Interviewer: One lysine near the end of the target lies within reach of both antibody chains. It belongs to a tetratricopeptide repeat-containing protein from Caloramator quimbayensis, possibly a single domain of it.

The target reads: MSFSCFNLALKLNWKEKNKSISRDYIEERLSRLYIVLGEYDKAINLLIKYRNNKNYINNAAKSYIFRTLNLAEELKNVS

The starting Fv, with heavy chain (HC) and light chain (LC) each numbered sequentially, reads: VH: EVQLQESGPSLVKPSQTLSLTCSVTGDSVTRSKWSWIRKFPGNKLEYMGYIGLLGGTYYHPSLKSRISITRDTSKNQHYLQLSSVTTEDTATYYCANGDGKYWGEGTLVTVSA VL: DIVLTQSPATLSVTPGDSVSLSCRASQSLGYSLHWYQQKSHESPRLLIKYAFDRVSGIPSRFSGSGSGTDFTLSINSVETEDFGMYFCQQSFSRPRTFGGGTKLEIK

Here is the predicted structure of the unmutated complex.
């Protein structure tokens, strides 16, 4: 799935209030794409807000969000 | 814990190469990204570049033709070389780890004839 | 290059006052804005990473907020050891750049 498709899905999710695909899930998947591309600040930027307000997160996504965020931070610090 | 210390000459003549050493204790130079930052007179900070975990480097575009950042794993040190210096390179030079949590004390380098 | 504009250039306060320091970016950074403190004759000290994420060991009177182009460092009840320079720094785009700093001084 391309960056363009992910970014559009993110905009549509917010605009359309799509309850079947949550914003945090889309952001986590896009963050993974940024990690693969070595764009660690962009990956962190998508997810870091969830550290500020942990109750903001969909329960199903909690563990992926923090796992992906921690990985991006670790990779940034070593690359 | 992790400690960094810059060393090198405090006075360099124009057109010469500025060479600085950062000595690291409490961590391995191969386990983190290591950066050089300088502070000009007037409190202006410039991020010069870094050497990463795998030895790859990033340099500020305005310095790319003159700068080299290297490391020596056996001495646990990393190095800054800046060639063809001018008086505009007068600054306090700092080494730091990649996330900016640990900084050296800084060393003032004056470029003067 | 992304320009970071810090204001005010100097902020004179009495210990115990609460203050806010501003950093404005020439383009959106998302949350990729970090805050440093530098006291006289010391090296910079990282306070806040990613706009709001306080570094371990930094007192809770320091907090950060904002996203995009407008960021704020807040100090609730300034203590005497807080006087010095404060710099913002962005890591969103290369080259990484710093703001010009705000001097926090005793009134």
């Amino acid at each position: 799935m391309s960056f363009s498709c992910f970014n559009l899905a993110l905009k549509l999710n917010w605009k359309e209030k799509n309850k079947s695909i949550s914003r945090d899930y889309i952001e986590e998947r896009l963050s993974r794409l940024y990690i693969v591309l070595g764009e660690y600040d962009k990956a962190i930027n998508l997810l870091i807000k969830y550290r500020n307000n942990k109750n903001y997160i969909n329960n199903a996504a909690k563990s992926y969000i923090f796992r992906t965020l921690n990985l991006a931070e670790e990779l940034k610090n070593v690359s | 814990e992790v400690q960094l210390q810059e060393s090198g000459p405090s006075l360099v003549k124009p057109s010469q190469t500025l060479s600085l050493t950062c000595s690291v204790t409490g961590d391995s130079v191969t386990r983190s990204k290591w950066s050089w930052i300088r502070k000009f007179p007037g409190n202006k900070l410039e991020y010069m570049g870094y050497i990463g975990l795998l030895g790859g480097t990033y340099y500020h575009p305005s310095l790319k033709s003159r700068i080299s950042i290297t490391r020596d794993t056996s001495k646990n040190q990393h190095y800054l070389q800046l060639s063809s210096v001018t008086t505009e390179d007068t600054a306090t030079y700092y080494c730091a780890n990649g996330d900016g949590k640990y900084w050296g004390e800084g060393t003032l380098v004056t470029v003067s004839a | 290059d992304i320009v970071l504009t810090q204001s005010p250039a100097t902020l004179s306060v009495t210990p115990g006052d609460s203050v806010s320091l501003s950093c404005r970016a020439s383009q959106s950074l998302g949350y990729s804005l970090h805050w440093y403190q530098q006291k006289s004759h010391e090296s910079p000290r990282l306070l806040i990473k990613y706009a709001f994420d306080r570094v371990s060991g930094i007192p809770s009177r320091f907090s950060g907020s904002g996203s995009g182009t407008d960021f704020t460092l807040s100090i609730n009840s300034v203590e005497t050891e807080d006087f010095g320079m404060y710099f913002c720094q962005q890591s969103f785009s290369r080259p990484r750049t710093f703001g010009g700093g705000t001097k926090l001084e005793i009134k």

How is that lysine held?

Designer: Target Lys76 hydrogen-bonds to LC Tyr50 and, through its backbone, to HC Lys33. The HC meets the target's tail, Asn77 to Ser79, while the LC covers a helical stretch from Asp41 to Asn52. Every structure and outcome here is a computer prediction, with no experimental measurement behind it.

Interviewer: What happens in the first round, with HC R31H and Y50L?

Designer: The pair ranks lower. HC Arg31 in CDR-H1 only grazes target Val78, and HC Tyr50 in CDR-H2 grazes Ser79. After the replacements there is no reliable model of the complex, so neither can be singled out.

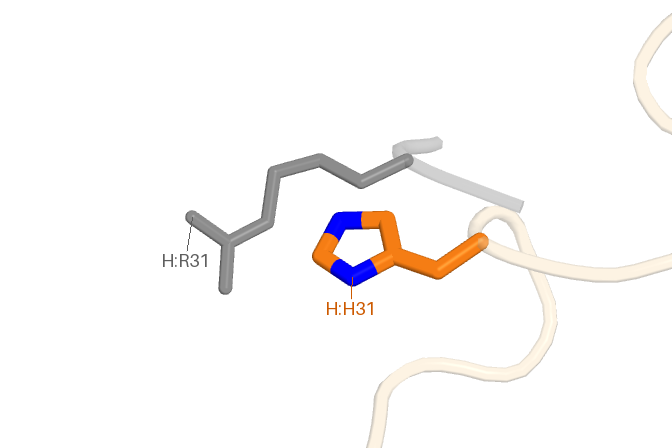
HC R31H, with no target residue near enough to draw; close-ups show old side chains in gray, new ones in orange and target residues in blue. These views use one predicted model apiece and draw its polar contacts as dashes; some don't hold up in repeat predictions, and the text doesn't count them.

Interviewer: And HC L53S with LC F92L?

Designer: Computed binding goes up, making this the best design so far. In CDR-H2, Ser53 keeps leucine's backbone hydrogen bond and packing with target Val78, and its hydroxyl adds a bond to that residue's backbone. In CDR-L3, Leu92 brushes target Asp41 and Asn45, where phenylalanine had no stable contact. LC Ser32 also gains a bond to Asp41. Either replacement could be responsible, and both carry forward.

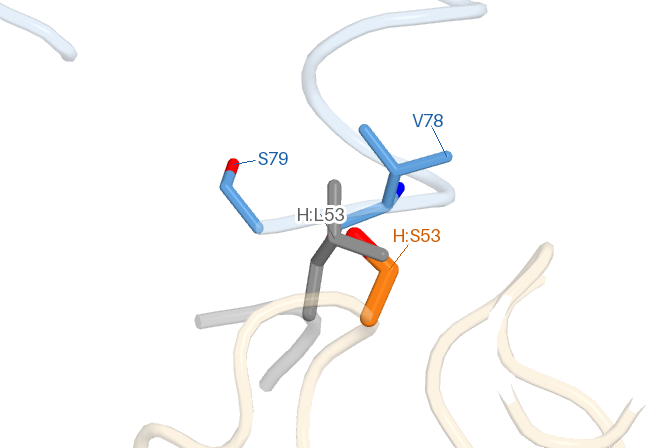
HC L53S beside target Val78 and Ser79.

Interviewer: What does LC G30F do, in CDR-L1?

Designer: It is predicted to be harmless, with no real gain, and is not kept. Glycine hardly reaches target Asn45, whereas phenylalanine rests against it. A ring laid on that polar side chain apparently adds little.

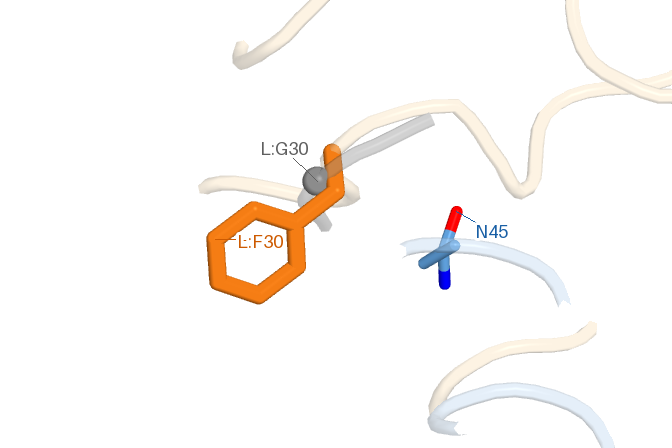
LC G30F beside target Asn45.

Interviewer: How do HC K33S and LC Y31V fare?

Designer: They rank far lower. In CDR-H1, serine keeps the backbone pairing with target Asn77 and adds a bond to its backbone, but loses lysine's bond to the Lys76 backbone. Its packing moves from Asn77 and Ser79 to Val78. In CDR-L1, valine keeps the backbone bond to target Asn45 but leans on that residue instead of Ile48. Both side chains get shorter, and this round cannot divide the blame.

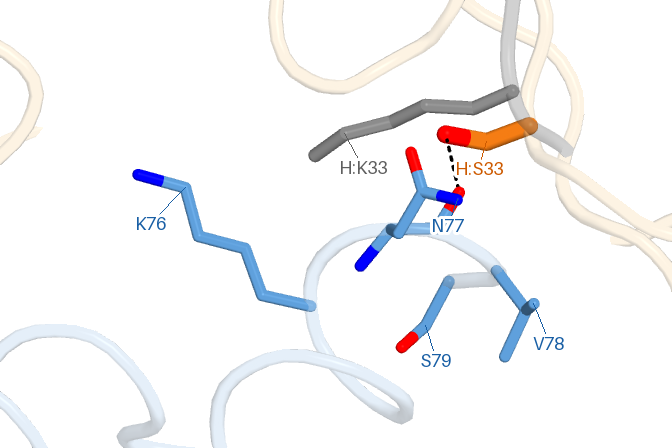
HC K33S with target Lys76, Asn77, Val78 and Ser79.

Interviewer: What about LC S32N?

Designer: Computed binding goes down. This CDR-L1 serine hydrogen-bonds to target Asp41 and Asn45, while asparagine makes only glancing contact with them. LC Ser91 loses its bond to Asp41 too. Asparagine is polar, but probably too large for a network spaced for a hydroxyl.

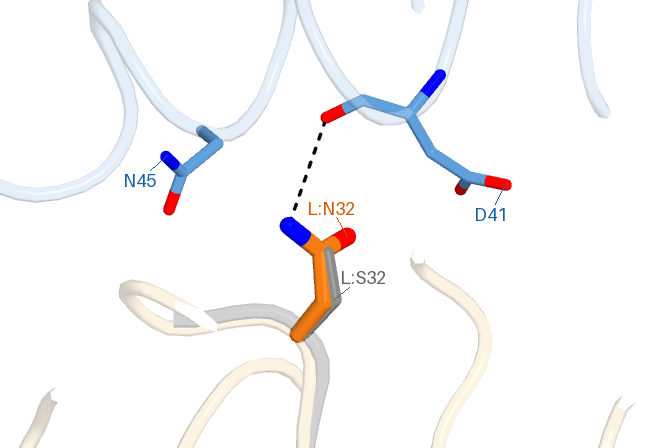
LC S32N with target Asp41 and Asn45.

Interviewer: Take HC L54M with LC F52Y.

Designer: That combination is predicted to be harmful. HC position 54 has no lasting target contact either way. In CDR-L2, Phe52 lies against target Ile48, Lys49 and Asn52, but tyrosine retains only Asn52. HC Lys33 also comes off target Asn77, while LC Lys49 moves away from the like-charged target Arg51. Lost hydrophobic packing is a plausible cause, though F52Y is not isolated.

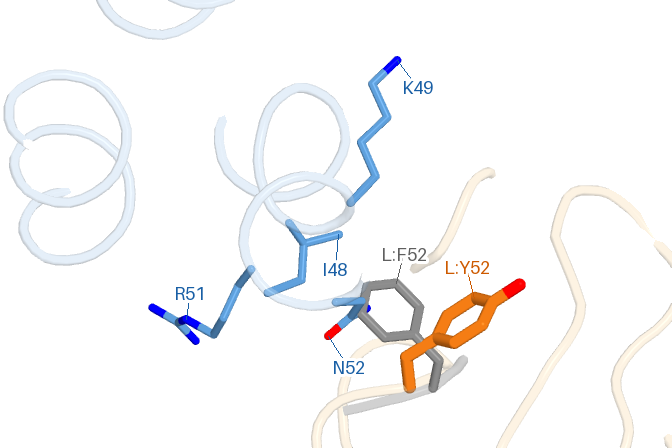
LC F52Y with target Ile48, Lys49, Arg51 and Asn52.

Interviewer: Where does HC S53K land?

Designer: It ranks lower than the best design so far. The backbone pairing and packing with target Val78 survive, but the hydroxyl's bond disappears. Leucine lacks that bond as well, which suggests that a short hydrogen-bond donor suits this exposed backbone.

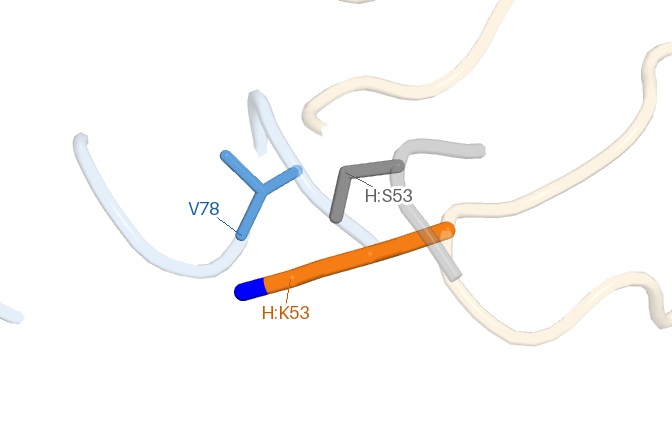
HC S53K beside target Val78.

Interviewer: And LC Y50R with F52M, both in CDR-L2?

Designer: Computed binding falls sharply, and the complex can no longer be modelled with confidence. LC Tyr50 normally hydrogen-bonds to target Asp41 and Lys76 and lies against Asp41, Ile44 and Ile48, with LC Phe52 covering Ile48, Lys49 and Asn52. Removing both rings probably strips the helix of much of its cover, and arginine may also repel target Lys76.

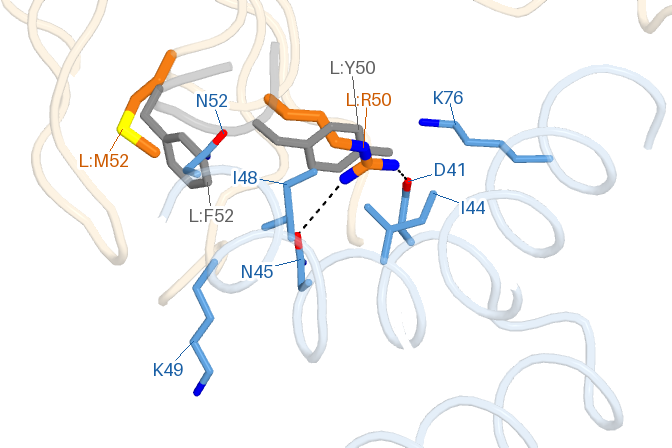
LC Y50R and F52M with target Asp41, Ile44, Asn45, Ile48, Lys49, Asn52 and Lys76.

Interviewer: What comes of LC R94L?

Designer: The ranking is about the same, so arginine stays. Neither side chain at this CDR-L3 position holds a contact with the target. HC Lys33 stops packing against target Asn77, at no evident cost.

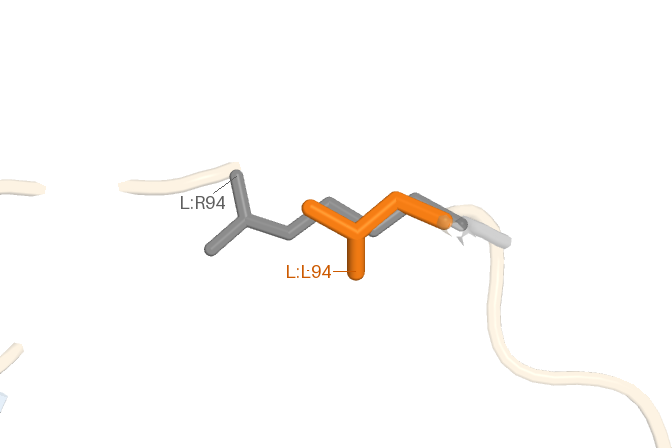
LC R94L, with no target residue close enough to show.

Interviewer: What about LC Y31V alone?

Designer: It is predicted to be very harmful. As before, the backbone bond to target Asn45 persists, but packing shifts from Ile48 to Asn45. Valine is hydrophobic, yet seems too short to replace the ring on Ile48. This replacement could account for the large drop when paired with HC K33S, leaving the cost of that one unknown.

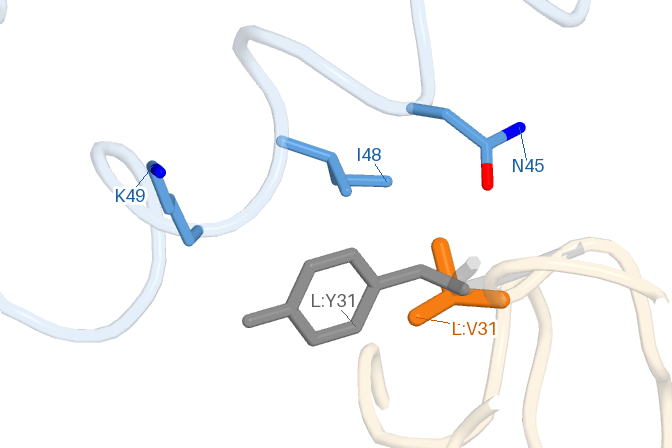
LC Y31V with target Asn45, Ile48 and Lys49.

Interviewer: How about LC D53G with L92Y?

Designer: Together they rank lower. In CDR-L2, Asp53 forms a salt bridge with target Arg51, despite sitting near the like-charged Glu73. Glycine contacts neither. The framework residue LC Lys49 also loses its bridge to Glu73, along with its proximity to Arg51. LC Tyr92 brushes target Asn45 but no longer Asp41. Dismantling the charge pairs is the likelier explanation, though the tyrosine may contribute.

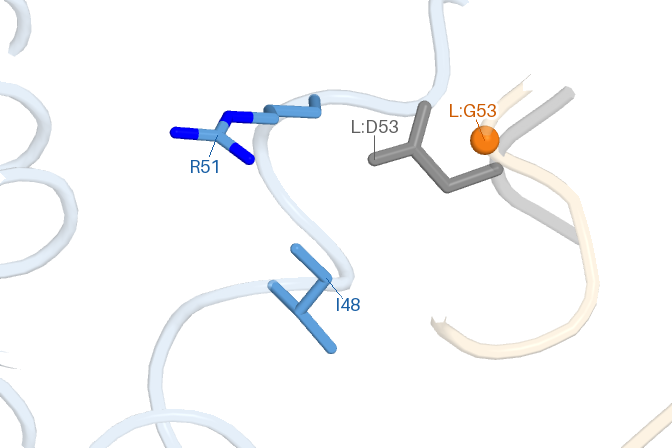
LC D53G with target Ile48 and Arg51.

Interviewer: And LC S91F with L92F, in CDR-L3?

Designer: Computed binding goes down a long way. LC Ser91 hydrogen-bonds to target Asp41 and Lys76, whereas phenylalanine merely presses on Asp41. Position 92, back to its starting residue, loses its light contacts. HC Lys33 also loses its bonds to target Lys76 and Asn77 and its packing on Asn77. A bulky ring in this polar spot may disturb both chains, although the reversal at 92 could share the cost.

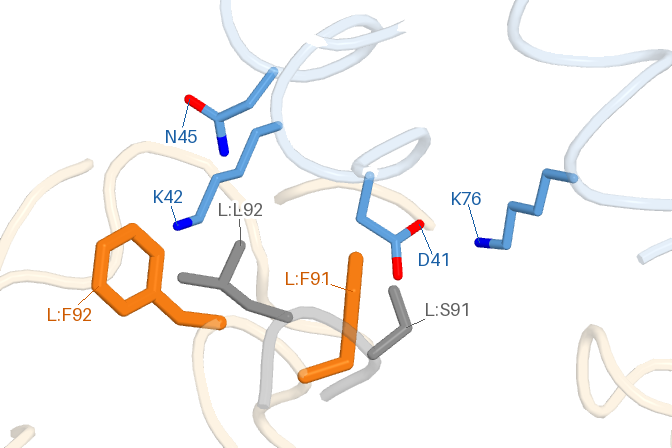
LC S91F and L92F with target Asp41, Lys42, Asn45 and Lys76.

Interviewer: What does HC D99S do, in CDR-H3?

Designer: It is predicted to be helpful and joins the best design so far. Aspartate sits against target Asn77, while serine scarcely meets it. No new bond explains the gain. Perhaps it helps to remove a charge that has no salt-bridge partner on the target.

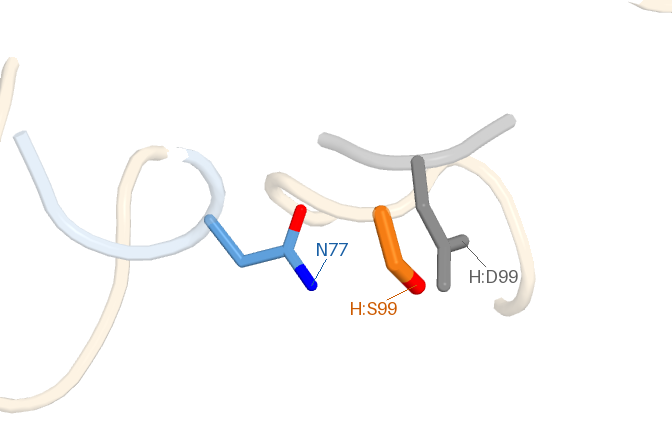
HC D99S beside target Asn77.

Interviewer: What about HC S99P with LC F52L?

Designer: That design ranks much lower. Proline restores packing on target Asn77, while leucine keeps Asn52 but lets go of Ile48. Elsewhere, LC Tyr31 gains packing on target Asn45, LC Asp53 meets Ile48, and the LC Ser91 backbone bonds to Lys76. However, LC Tyr50 loses its bond to Lys76, LC Ser91 its bond to Asp41, and HC Lys33 its packing on Ser79. Either proline's rigidity or the missing ring could drive this rearrangement.

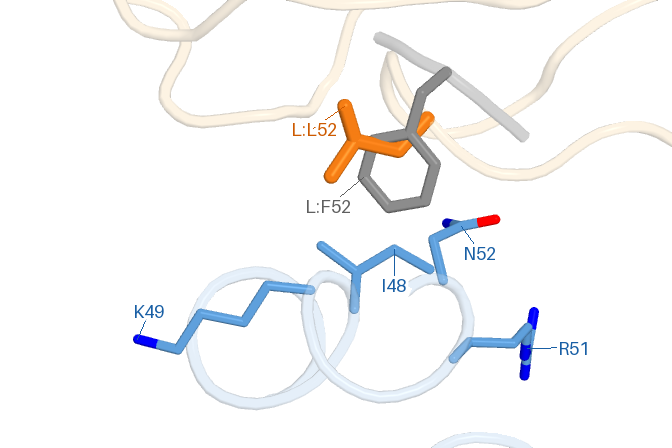
LC F52L with target Ile48, Lys49, Arg51 and Asn52.

Interviewer: How do LC L29I and R96E turn out?

Designer: Computed binding goes up, and both are kept. In CDR-L1, isoleucine skims target Asn45 just as leucine does. In CDR-L3, Arg96 places a positive charge near target Lys76, and glutamate removes it without forming a stable contact of its own. Relief of repulsion is the natural inference, but the replacements are only seen together.

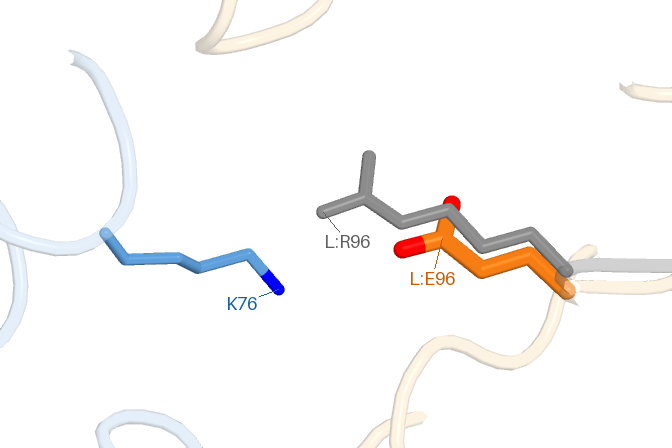
LC R96E near target Lys76.

Interviewer: And LC S93T with R94K?

Designer: They are predicted to be neutral and are left out. Both are conservative replacements at CDR-L3 positions that make no consistent target contact before or after.

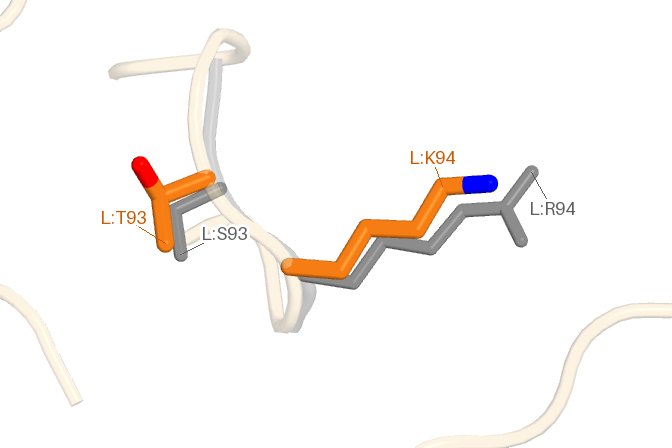
LC S93T and R94K, with no target residue near enough to draw.

Interviewer: Which design is best overall?

Designer: The one carrying HC L53S and D99S with LC L29I, F92L and R96E. It ranks far higher than the start, and its interface is predicted with confidence.

Its sequence is: VH: EVQLQESGPSLVKPSQTLSLTCSVTGDSVTRSKWSWIRKFPGNKLEYMGYIGSLGGTYYHPSLKSRISITRDTSKNQHYLQLSSVTTEDTATYYCANGSGKYWGEGTLVTVSA VL: DIVLTQSPATLSVTPGDSVSLSCRASQSIGYSLHWYQQKSHESPRLLIKYAFDRVSGIPSRFSGSGSGTDFTLSINSVETEDFGMYFCQQSLSRPETFGGGTKLEIK

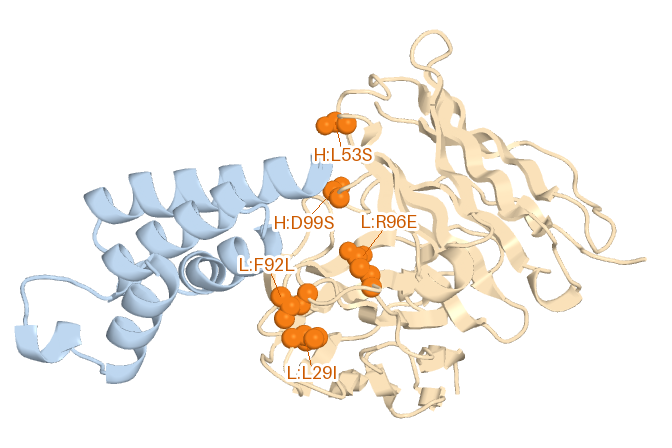
The final complex, with the target in pale blue, the binder in pale orange and side chains that differ from the start as orange spheres.

Interviewer: So what does this target want from a binder?

Designer: The predictions favor aromatic cover around target Ile48, from LC Tyr31, Tyr50 and Phe52. The evidence is clearest for Tyr31, since the others change only in pairs. Around target Asp41, Asn45 and Lys76, they favor small hydroxyls at LC 32 and 91, supported by the hydroxyl of Tyr50. The best design also keeps LC Asp53 opposite target Arg51 and LC Lys49 opposite target Glu73.

At the target's tail, the favored pattern is hydrogen bonding to the backbone, from HC Ser32, Lys33 and Ser53, with a small neutral serine at HC 99. The predictions argue against shrinking the aromatic residues, enlarging those serines and, more tentatively, placing positive charge at LC 96 near target Lys76.